# Side-chain swaps in a minibinder against an ECs1072 family protein

The target was an ECs1072 family phage-associated protein from Enterobacterales.

Target sequence: MCLRIKSVGFTVILPLVPNLPPVYPDGSYTCGPRRFDMSVLQSLFESHARNVAKVNKWYSKGDALPTLKAWIRAEQLVRLDVLLMKHRKEYATDWEPLLGANAVTHLMFLRTGWTPELISHLSFDDILLVLQQDLAGVKIPEGEIQVPQYVAAELQQLKLLPYQIEWPPHSKGEWDPSLCETALGLRRPA

Starting minibinder sequence: SSKEVAKLNSEQRKSYLNTQLAFLVGVWQDATLDDMRDSIKNLAKAYDADVIRNGIETLKEAYKQASGKEAETIKKMINILEETLAEM

Folding the sequences together gives this model.
């Protein structure tokens, strides 16, 4: 499912993006997000955008569309992470903490009644299709995640309707659940 | 795009480039030099020499705090931006 340009979580226009480089006293560099300068959710959003861009090689090649696609998909992945965090809070146990693919599999089982084995053979695109209403229902408070100003400007300038963007299938490794789980302290950092 | 950049003041143009460069440092730690060069040269077409110089200085400051693959990536980006600036 492609995120719509008009979605509340995505259409926050003119975000404040820090100028580079803030040289931090604790030795943090400024080319990436500071560990504690932004909300956990904003850091996670940016991490997804970088991973999506890296996996698909969606970095500028003469136009802005590849980078723009990375940020649009990153919002969808943040919505999935938020959905799974809520699911984990309700259903995780000491025996099964519902990390990584297990969270998705258990949620899919509850939504469909399909066996975990059947679910394990679904493409990520099919999983997102089944969950599209749950993902649309995720509420991210205004301002909690923001795209960089240059991305917001490109979105307005392109004036594309969501169906006019051609989306390839999600690449292997495009959704990295460890990004959220590490940020929430559910996994040790790599 | 160059259309949106042309509407900005000098500080906004510097902010736009610096944000794009910061994003690319995180993306390119396994990228080939040719991919990086092509992308930076296309990116730079939207900016004037003063903005490019500011981007170089920003990356030089970031380099002081970087290590490993990140530092290598920043150094390659600086070199390519200096090549690009020399061609302008």
């Amino acid at each position: 499912m492609c995120l719509r340009i008009k979605s509340v979580g995505f259409t926050v226009i003119l975000p404040l993006v820090p100028n580079l480089p803030p040289v931090y006293p604790d030795g943090s560099y400024t080319c990436g997000p500071r560990r504690f300068d932004m909300s956990v959710l904003q850091s996670l959003f940016e991490s997804h955008a970088r991973n999506v861009a890296k996996v698909n090689k969606w970095y500028s090649k003469g136009d802005a569309l590849p980078t723009l696609k990375a940020w649009i998909r990153a919002e969808q992945l943040v919505r999935l992470d938020v959905l799974l965090m809520k699911h984990r809070k309700e259903y995780a146990t000491d025996w099964e903490p519902l990390l990584g693919a297990n969270a998705v599999t258990h949620l899919m089982f509850l939504r469909t009644g399909w066996t975990p084995e059947l679910i394990s053979h679904l493409s990520f695109d099919d999983i997102l299709l089944v969950l599209q209403q749950d993902l649309a229902g995720v509420k991210i408070p205004e301002g909690e995640i923001q795209v960089p100003q240059y991305v917001a400007a490109e979105l307005q300038q392109l004036k594309l309707l969501p169906y006019q963007i051609e989306w390839p299938p999600h690449s292997k490794g495009e959704w990295d659940p460890s990004l959220c789980e590490t940020a929430l302290g559910l996994r040790r950092p790599a | 795009s160059s259309k949106e950049v042309a509407k900005l003041n000098s500080e906004q143009r510097k902010s736009y480039l610096n944000t794009q460069l910061a994003f690319l440092v995180g993306v390119w730690q396994d990228a080939t030099l040719d991919d990086m060069r092509d992308s930076i040269k296309n990116l730079a077409k939207a900016y004037d020499a003063d903005v490019i110089r500011n981007g170089i200085e920003t990356l030089k400051e970031a380099y002081k705090q970087a290590s490993g693959k990140e530092a290598e990536t920043i150094k390659k980006m600086i070199n390519i931006l200096e090549e690009t600036l020399a061609e302008m």

All structures and outcomes described here were computed, and none was measured in the laboratory.

## Trial 1: Phe23Leu

In the starting design, which served as the first template, Phe23 of helix 2 rested against the target's Ala49, Arg50, Ala53 and Trp71. With leucine in its place, the design ranked far worse, and phenylalanine was kept. The variant could not be placed reliably on the target, so its contacts were uncertain. Leucine probably lacked the reach and flat surface to span this patch.

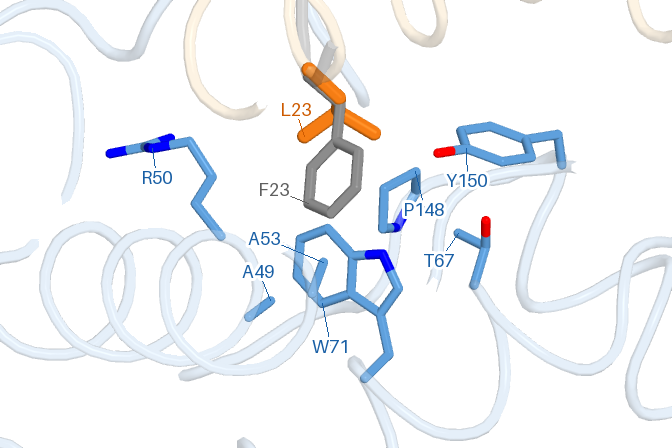
Phe23Leu laid onto the template's pose, with the old side chain gray, the new one orange and target residues, including Ala49, Arg50, Ala53 and Trp71, blue. In every panel, a dashed line is a polar contact in that particular model; the text counts only contacts that most of the models share.

## Trial 2: Ser39Thr

Ser39, in binder helix 3, formed a hydrogen bond with the backbone of target Ser60. Swapping it for threonine left predicted binding essentially unchanged, and the template stood. The binder shifted, and the bond went to the backbone of target Tyr59, perhaps an even exchange.

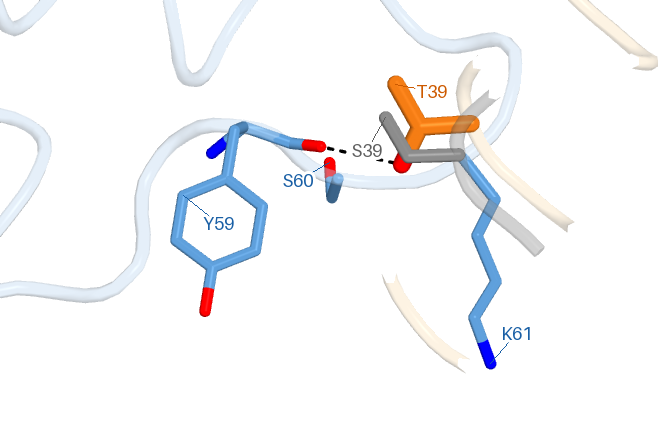
Ser39Thr beside target Tyr59, Ser60 and Lys61.

## Trial 3: Asn42Gly

Further along helix 3, Asn42 lay against Lys61 and Gly62 in a target loop. The glycine variant came out ahead in the prediction and became the template. Gly42 only grazed those residues, and the binder settled into a different position. Although glycine usually destabilizes a helix, removing the side chain may have relieved crowding against the loop.

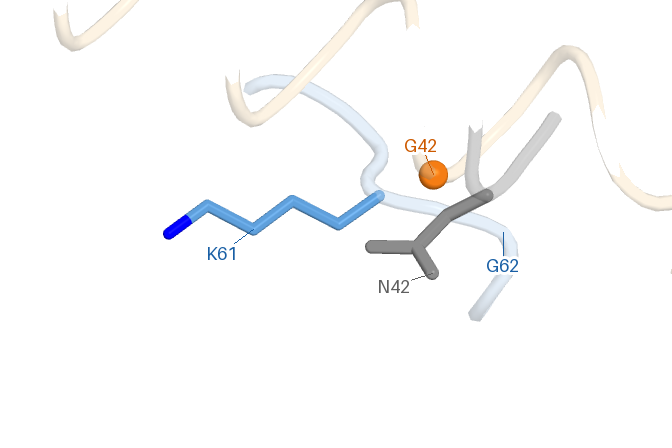
Asn42Gly beside target Lys61 and Gly62.

## Trial 4: Thr19Ala

Thr19, in binder helix 2, touched the target's Pro148 and Tyr150. Alanine improved predicted binding and was carried forward with Gly42. The pose moved again, with Ala19 retaining the contact with target Tyr150. A small side chain that favors helices plausibly fitted beside the ring more easily than branched, polar threonine.

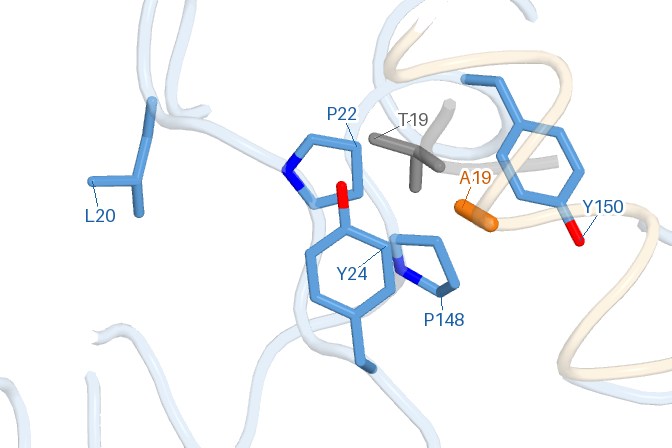
Thr19Ala with target Leu20, Pro22, Tyr24, Pro148 and Tyr150.

## Trial 5: Ser39Thr

In the updated template, binder Ser39 still bonded to the backbone of target Ser60. Threonine ranked worse here, so serine stayed. The binder moved, and Thr39 leaned on target Tyr59 without a hydrogen bond. Unlike in trial 2, no new bond replaced the lost one, which may explain the difference.

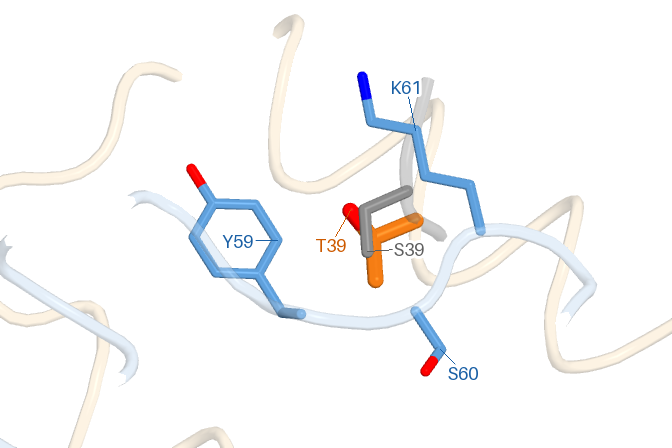
Ser39Thr near target Tyr59, Ser60 and Lys61.

## Trial 6: Asp35Gln

Asp35 of binder helix 3 formed a salt bridge with target Lys57, and both touched and hydrogen-bonded to target Tyr59. Predicted binding was reduced with glutamine, and the swap was dropped. Gln35 stayed against the tyrosine but made neither polar interaction. Elsewhere, binder Ala31 reached the same tyrosine, while binder Val27 lost touch with target Lys54. Removing the negative charge beside a lysine was the likely cost.

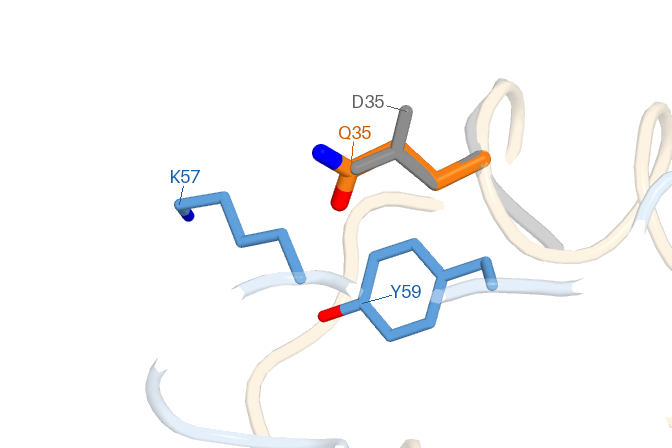
Asp35Gln with target Lys57 and Tyr59.

## Trial 7: Glu4Val

Glu4, in binder helix 1, lay against Ala153 and Gln157 on a target helix. The valine variant ranked better, and Val4 joined Ala19 and Gly42 in the template. Valine kept those contacts and added target Glu154, while binder Tyr16 gained contact with target Ala153. A compact nonpolar group probably suited this surface, and the swap may also have eased repulsion from target Glu154.

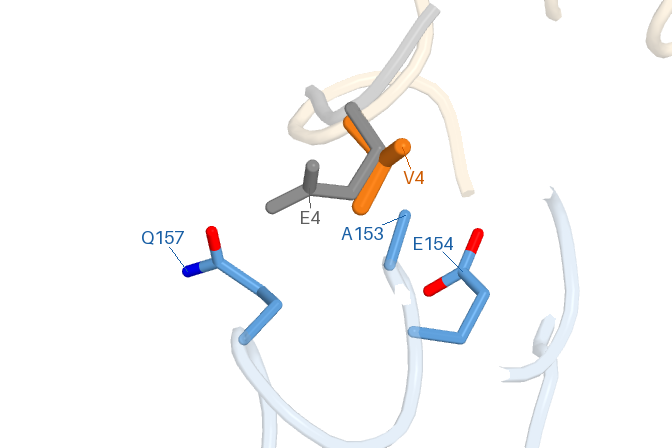
Glu4Val with target Ala153, Glu154 and Gln157.

## Trial 8: Tyr16Leu

Tyr16 of binder helix 2 stretched across the target's Gln149, Tyr150 and Ala153. Leucine came out far behind in the prediction, and the template kept its tyrosine. In the altered pose, Leu16 reached only target Tyr150. As at binder position 23, a broad aromatic ring seemed to cover a surface that leucine could not.

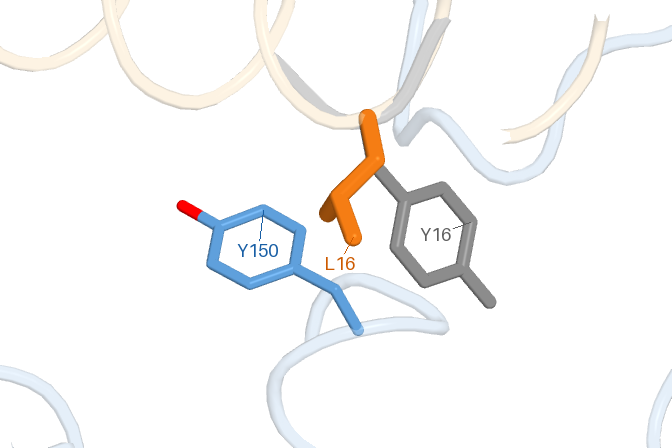
Tyr16Leu beside target Tyr150, with the old binder laid onto the new pose.

## Trial 9: Lys3Tyr

Lys3, in binder helix 1, only brushed target Gln157. Tyrosine ranked about the same and was not adopted. It settled against that glutamine, the pose shifted, and binder Asp35 gained a hydrogen bond to target Tyr59. The contacts did not explain why these additions brought no benefit.

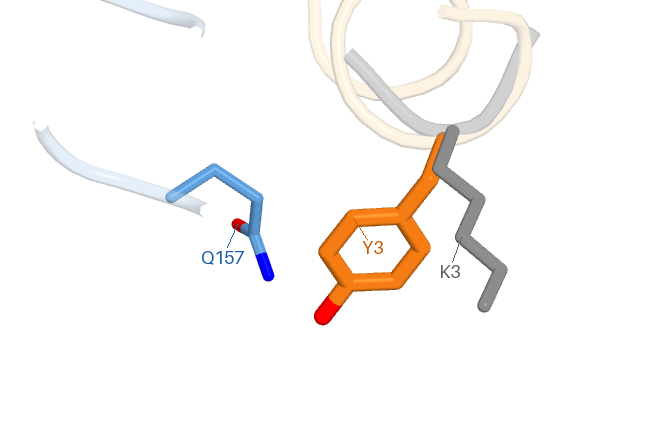
Lys3Tyr beside target Gln157, with the old binder superimposed on the new pose.

## Trial 10: Asp38Glu

Asp38 of binder helix 3 made glancing contact with target Lys61. Lengthening it to glutamate left predicted binding about unchanged, so the template remained. Glu38 lay against the lysine and formed a salt bridge with it, and binder Lys3 met target Gln157. The bridge may have repaid little more than the cost of shedding water and ordering flexible side chains.

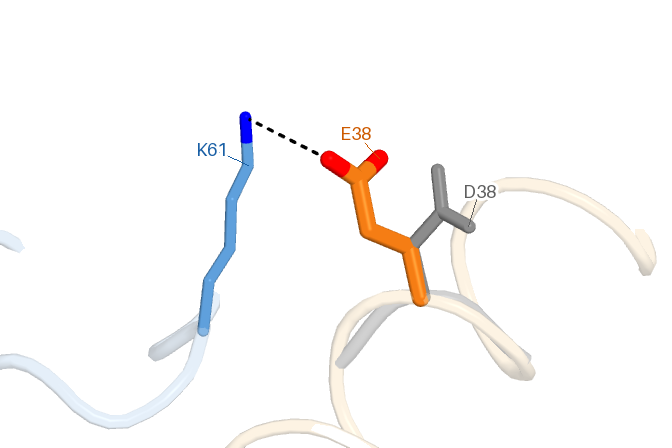
Asp38Glu beside target Lys61, with the old binder laid onto the new pose.

## Trial 11: Gln20Phe

Gln20, in binder helix 2, rested on target Tyr150. The design ranked worse with phenylalanine, and glutamine was retained. Phe20 kept that contact and also reached target Ser60, while binder Lys3 touched target Gln157. These gains did not account for the decline, though a rigid, nonpolar ring may have suited this partly polar spot poorly.

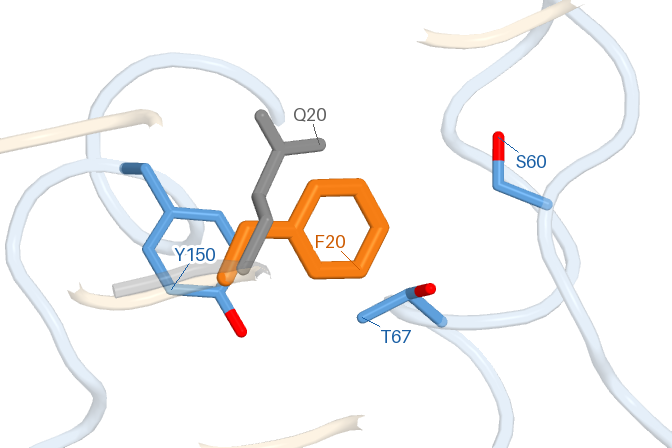
Gln20Phe among target Ser60, Thr67 and Tyr150.

## Trial 12: Val27Ser

Val27, at the end of binder helix 2, nestled among the target's Arg50, Ala53, Lys54 and Tyr59. Serine reduced predicted binding and was set aside. It scarcely reached any of these residues, although binder Phe23 gained contact with target Thr67, and binder Ala31 with target Tyr59. Valine's methyl groups probably filled a space that the smaller, polar serine left open.

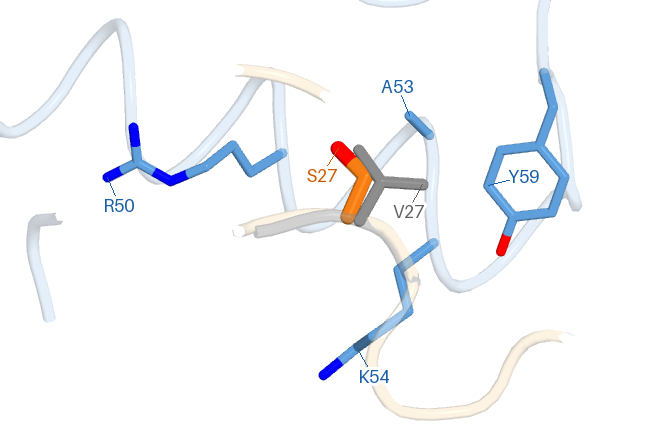
Val27Ser among target Arg50, Ala53, Lys54 and Tyr59, with the old binder overlaid on the new pose.

## Trial 13: Leu43Asn

Leu43 of binder helix 3 skimmed the target's Lys61 and Gly62. Asparagine came out level in the prediction, leaving the template as it was. Asn43 lay against target Ser60 and hydrogen-bonded to its side chain and backbone, as well as to the backbone of target Gly62. The backbone of binder Phe23 also bonded to target Arg50. These bonds may merely have replaced bonds to water.

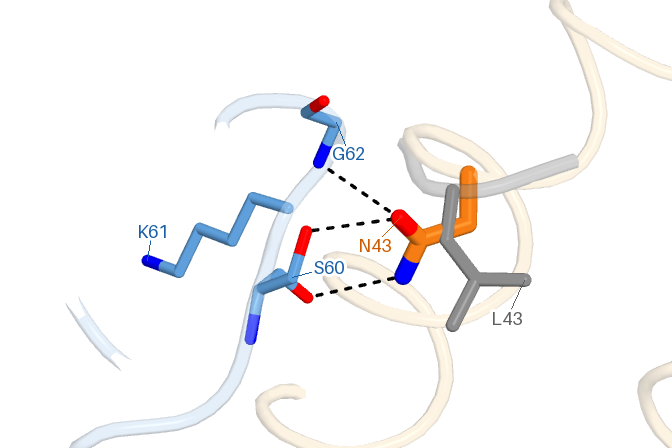
Leu43Asn with target Ser60, Lys61 and Gly62.

## Trial 14: Ala31Gly

Ala31, in the loop between binder helices 2 and 3, had only marginal contact with target Tyr59. Glycine ranked worse, so alanine stayed. Gly31 made no consistent contact with the target, and the pose shifted, with binder Lys3 touching target Gln157 and binder Asp30 forming a salt bridge with target Lys54. The contacts gave no clear explanation, but glycine may have loosened the loop.

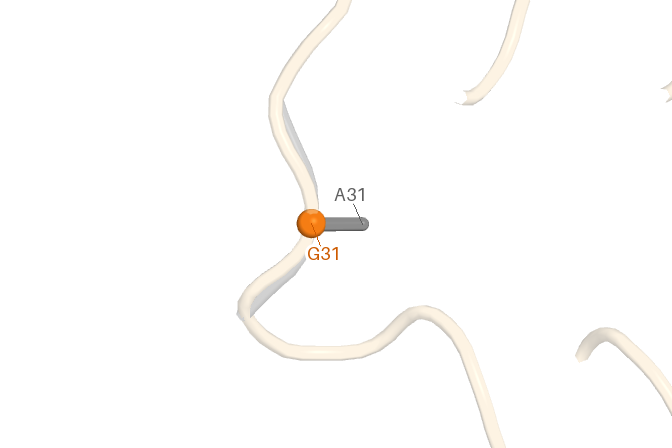
Ala31Gly with the old binder laid onto the new pose and no target residue near enough to be drawn.

## Trial 15: Ser39Thr

With Val4 now in the template, binder Ser39 again held its hydrogen bond to the backbone of target Ser60. Predicted binding was roughly unchanged by threonine, and serine was kept. Thr39 rested on target Tyr59 without that bond, but the backbones of binder Leu43 and target Lys61 bonded to each other. As in trial 2, a substitute bond to this target loop may have offset the loss.

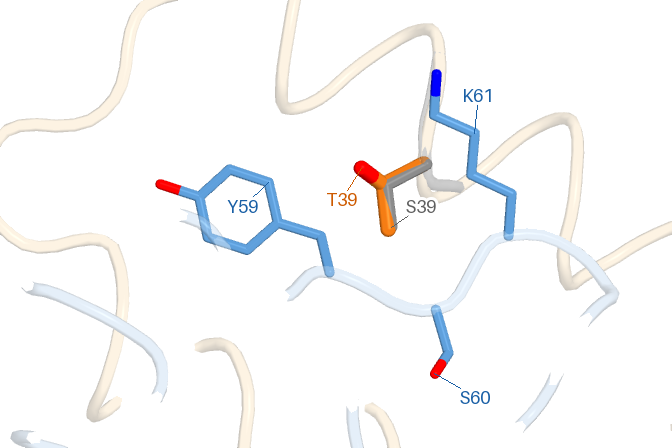
Ser39Thr near target Tyr59, Ser60 and Lys61, with the old binder laid onto the new pose.

## The design with Glu4Val, Thr19Ala and Asn42Gly

The best design of the series carried Glu4Val, Thr19Ala and Asn42Gly. It ranked far better than the start, and its interface was predicted with confidence.

Final sequence: SSKVVAKLNSEQRKSYLNAQLAFLVGVWQDATLDDMRDSIKGLAKAYDADVIRNGIETLKEAYKQASGKEAETIKKMINILEETLAEM

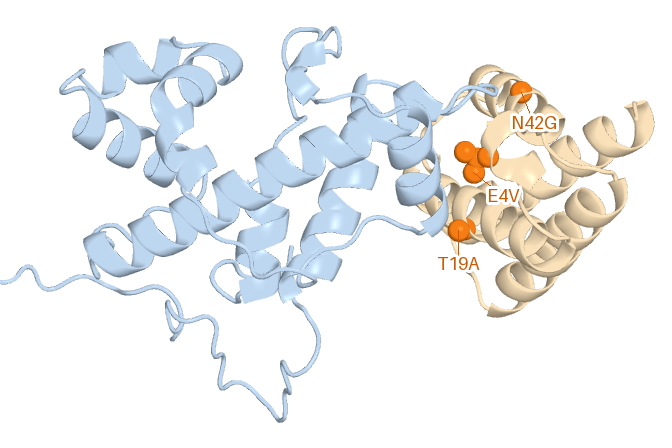
The whole final complex, with the target pale blue, the binder pale orange and the swaps Glu4Val, Thr19Ala and Asn42Gly as orange spheres.

## What the predictions favored

The predictions favored an interface built on binder helix 2. Aromatic Tyr16 covered target Gln149, Tyr150 and Ala153, aromatic Phe23 covered target Ala49, Arg50, Ala53 and Trp71, and nonpolar Val27 filled the adjoining site beside target Tyr59. Compact residues were preferred around these anchors: valine at binder position 4, alanine at 19 and glycine at 42.

Polar residues were favored at binder positions 20, 35 and 39, with glutamine against target Tyr150, aspartate beside target Tyr59 and serine bonded to the backbone of target Ser60. In the final model, binder Trp28 also touched target Tyr59, and binder Ser1 and Lys7 hydrogen-bonded to target Glu154 and Gln157, respectively, though no trial tested these positions.

The predictions weighed most heavily against leucine in place of either aromatic anchor. They also disfavored phenylalanine at binder position 20, serine at 27, glycine at 31 and glutamine at 35, while threonine at 39 never helped. Extra contacts from positions 3, 38 and 43 left predicted binding unchanged, suggesting that a close fit around the anchors mattered more than additional interactions.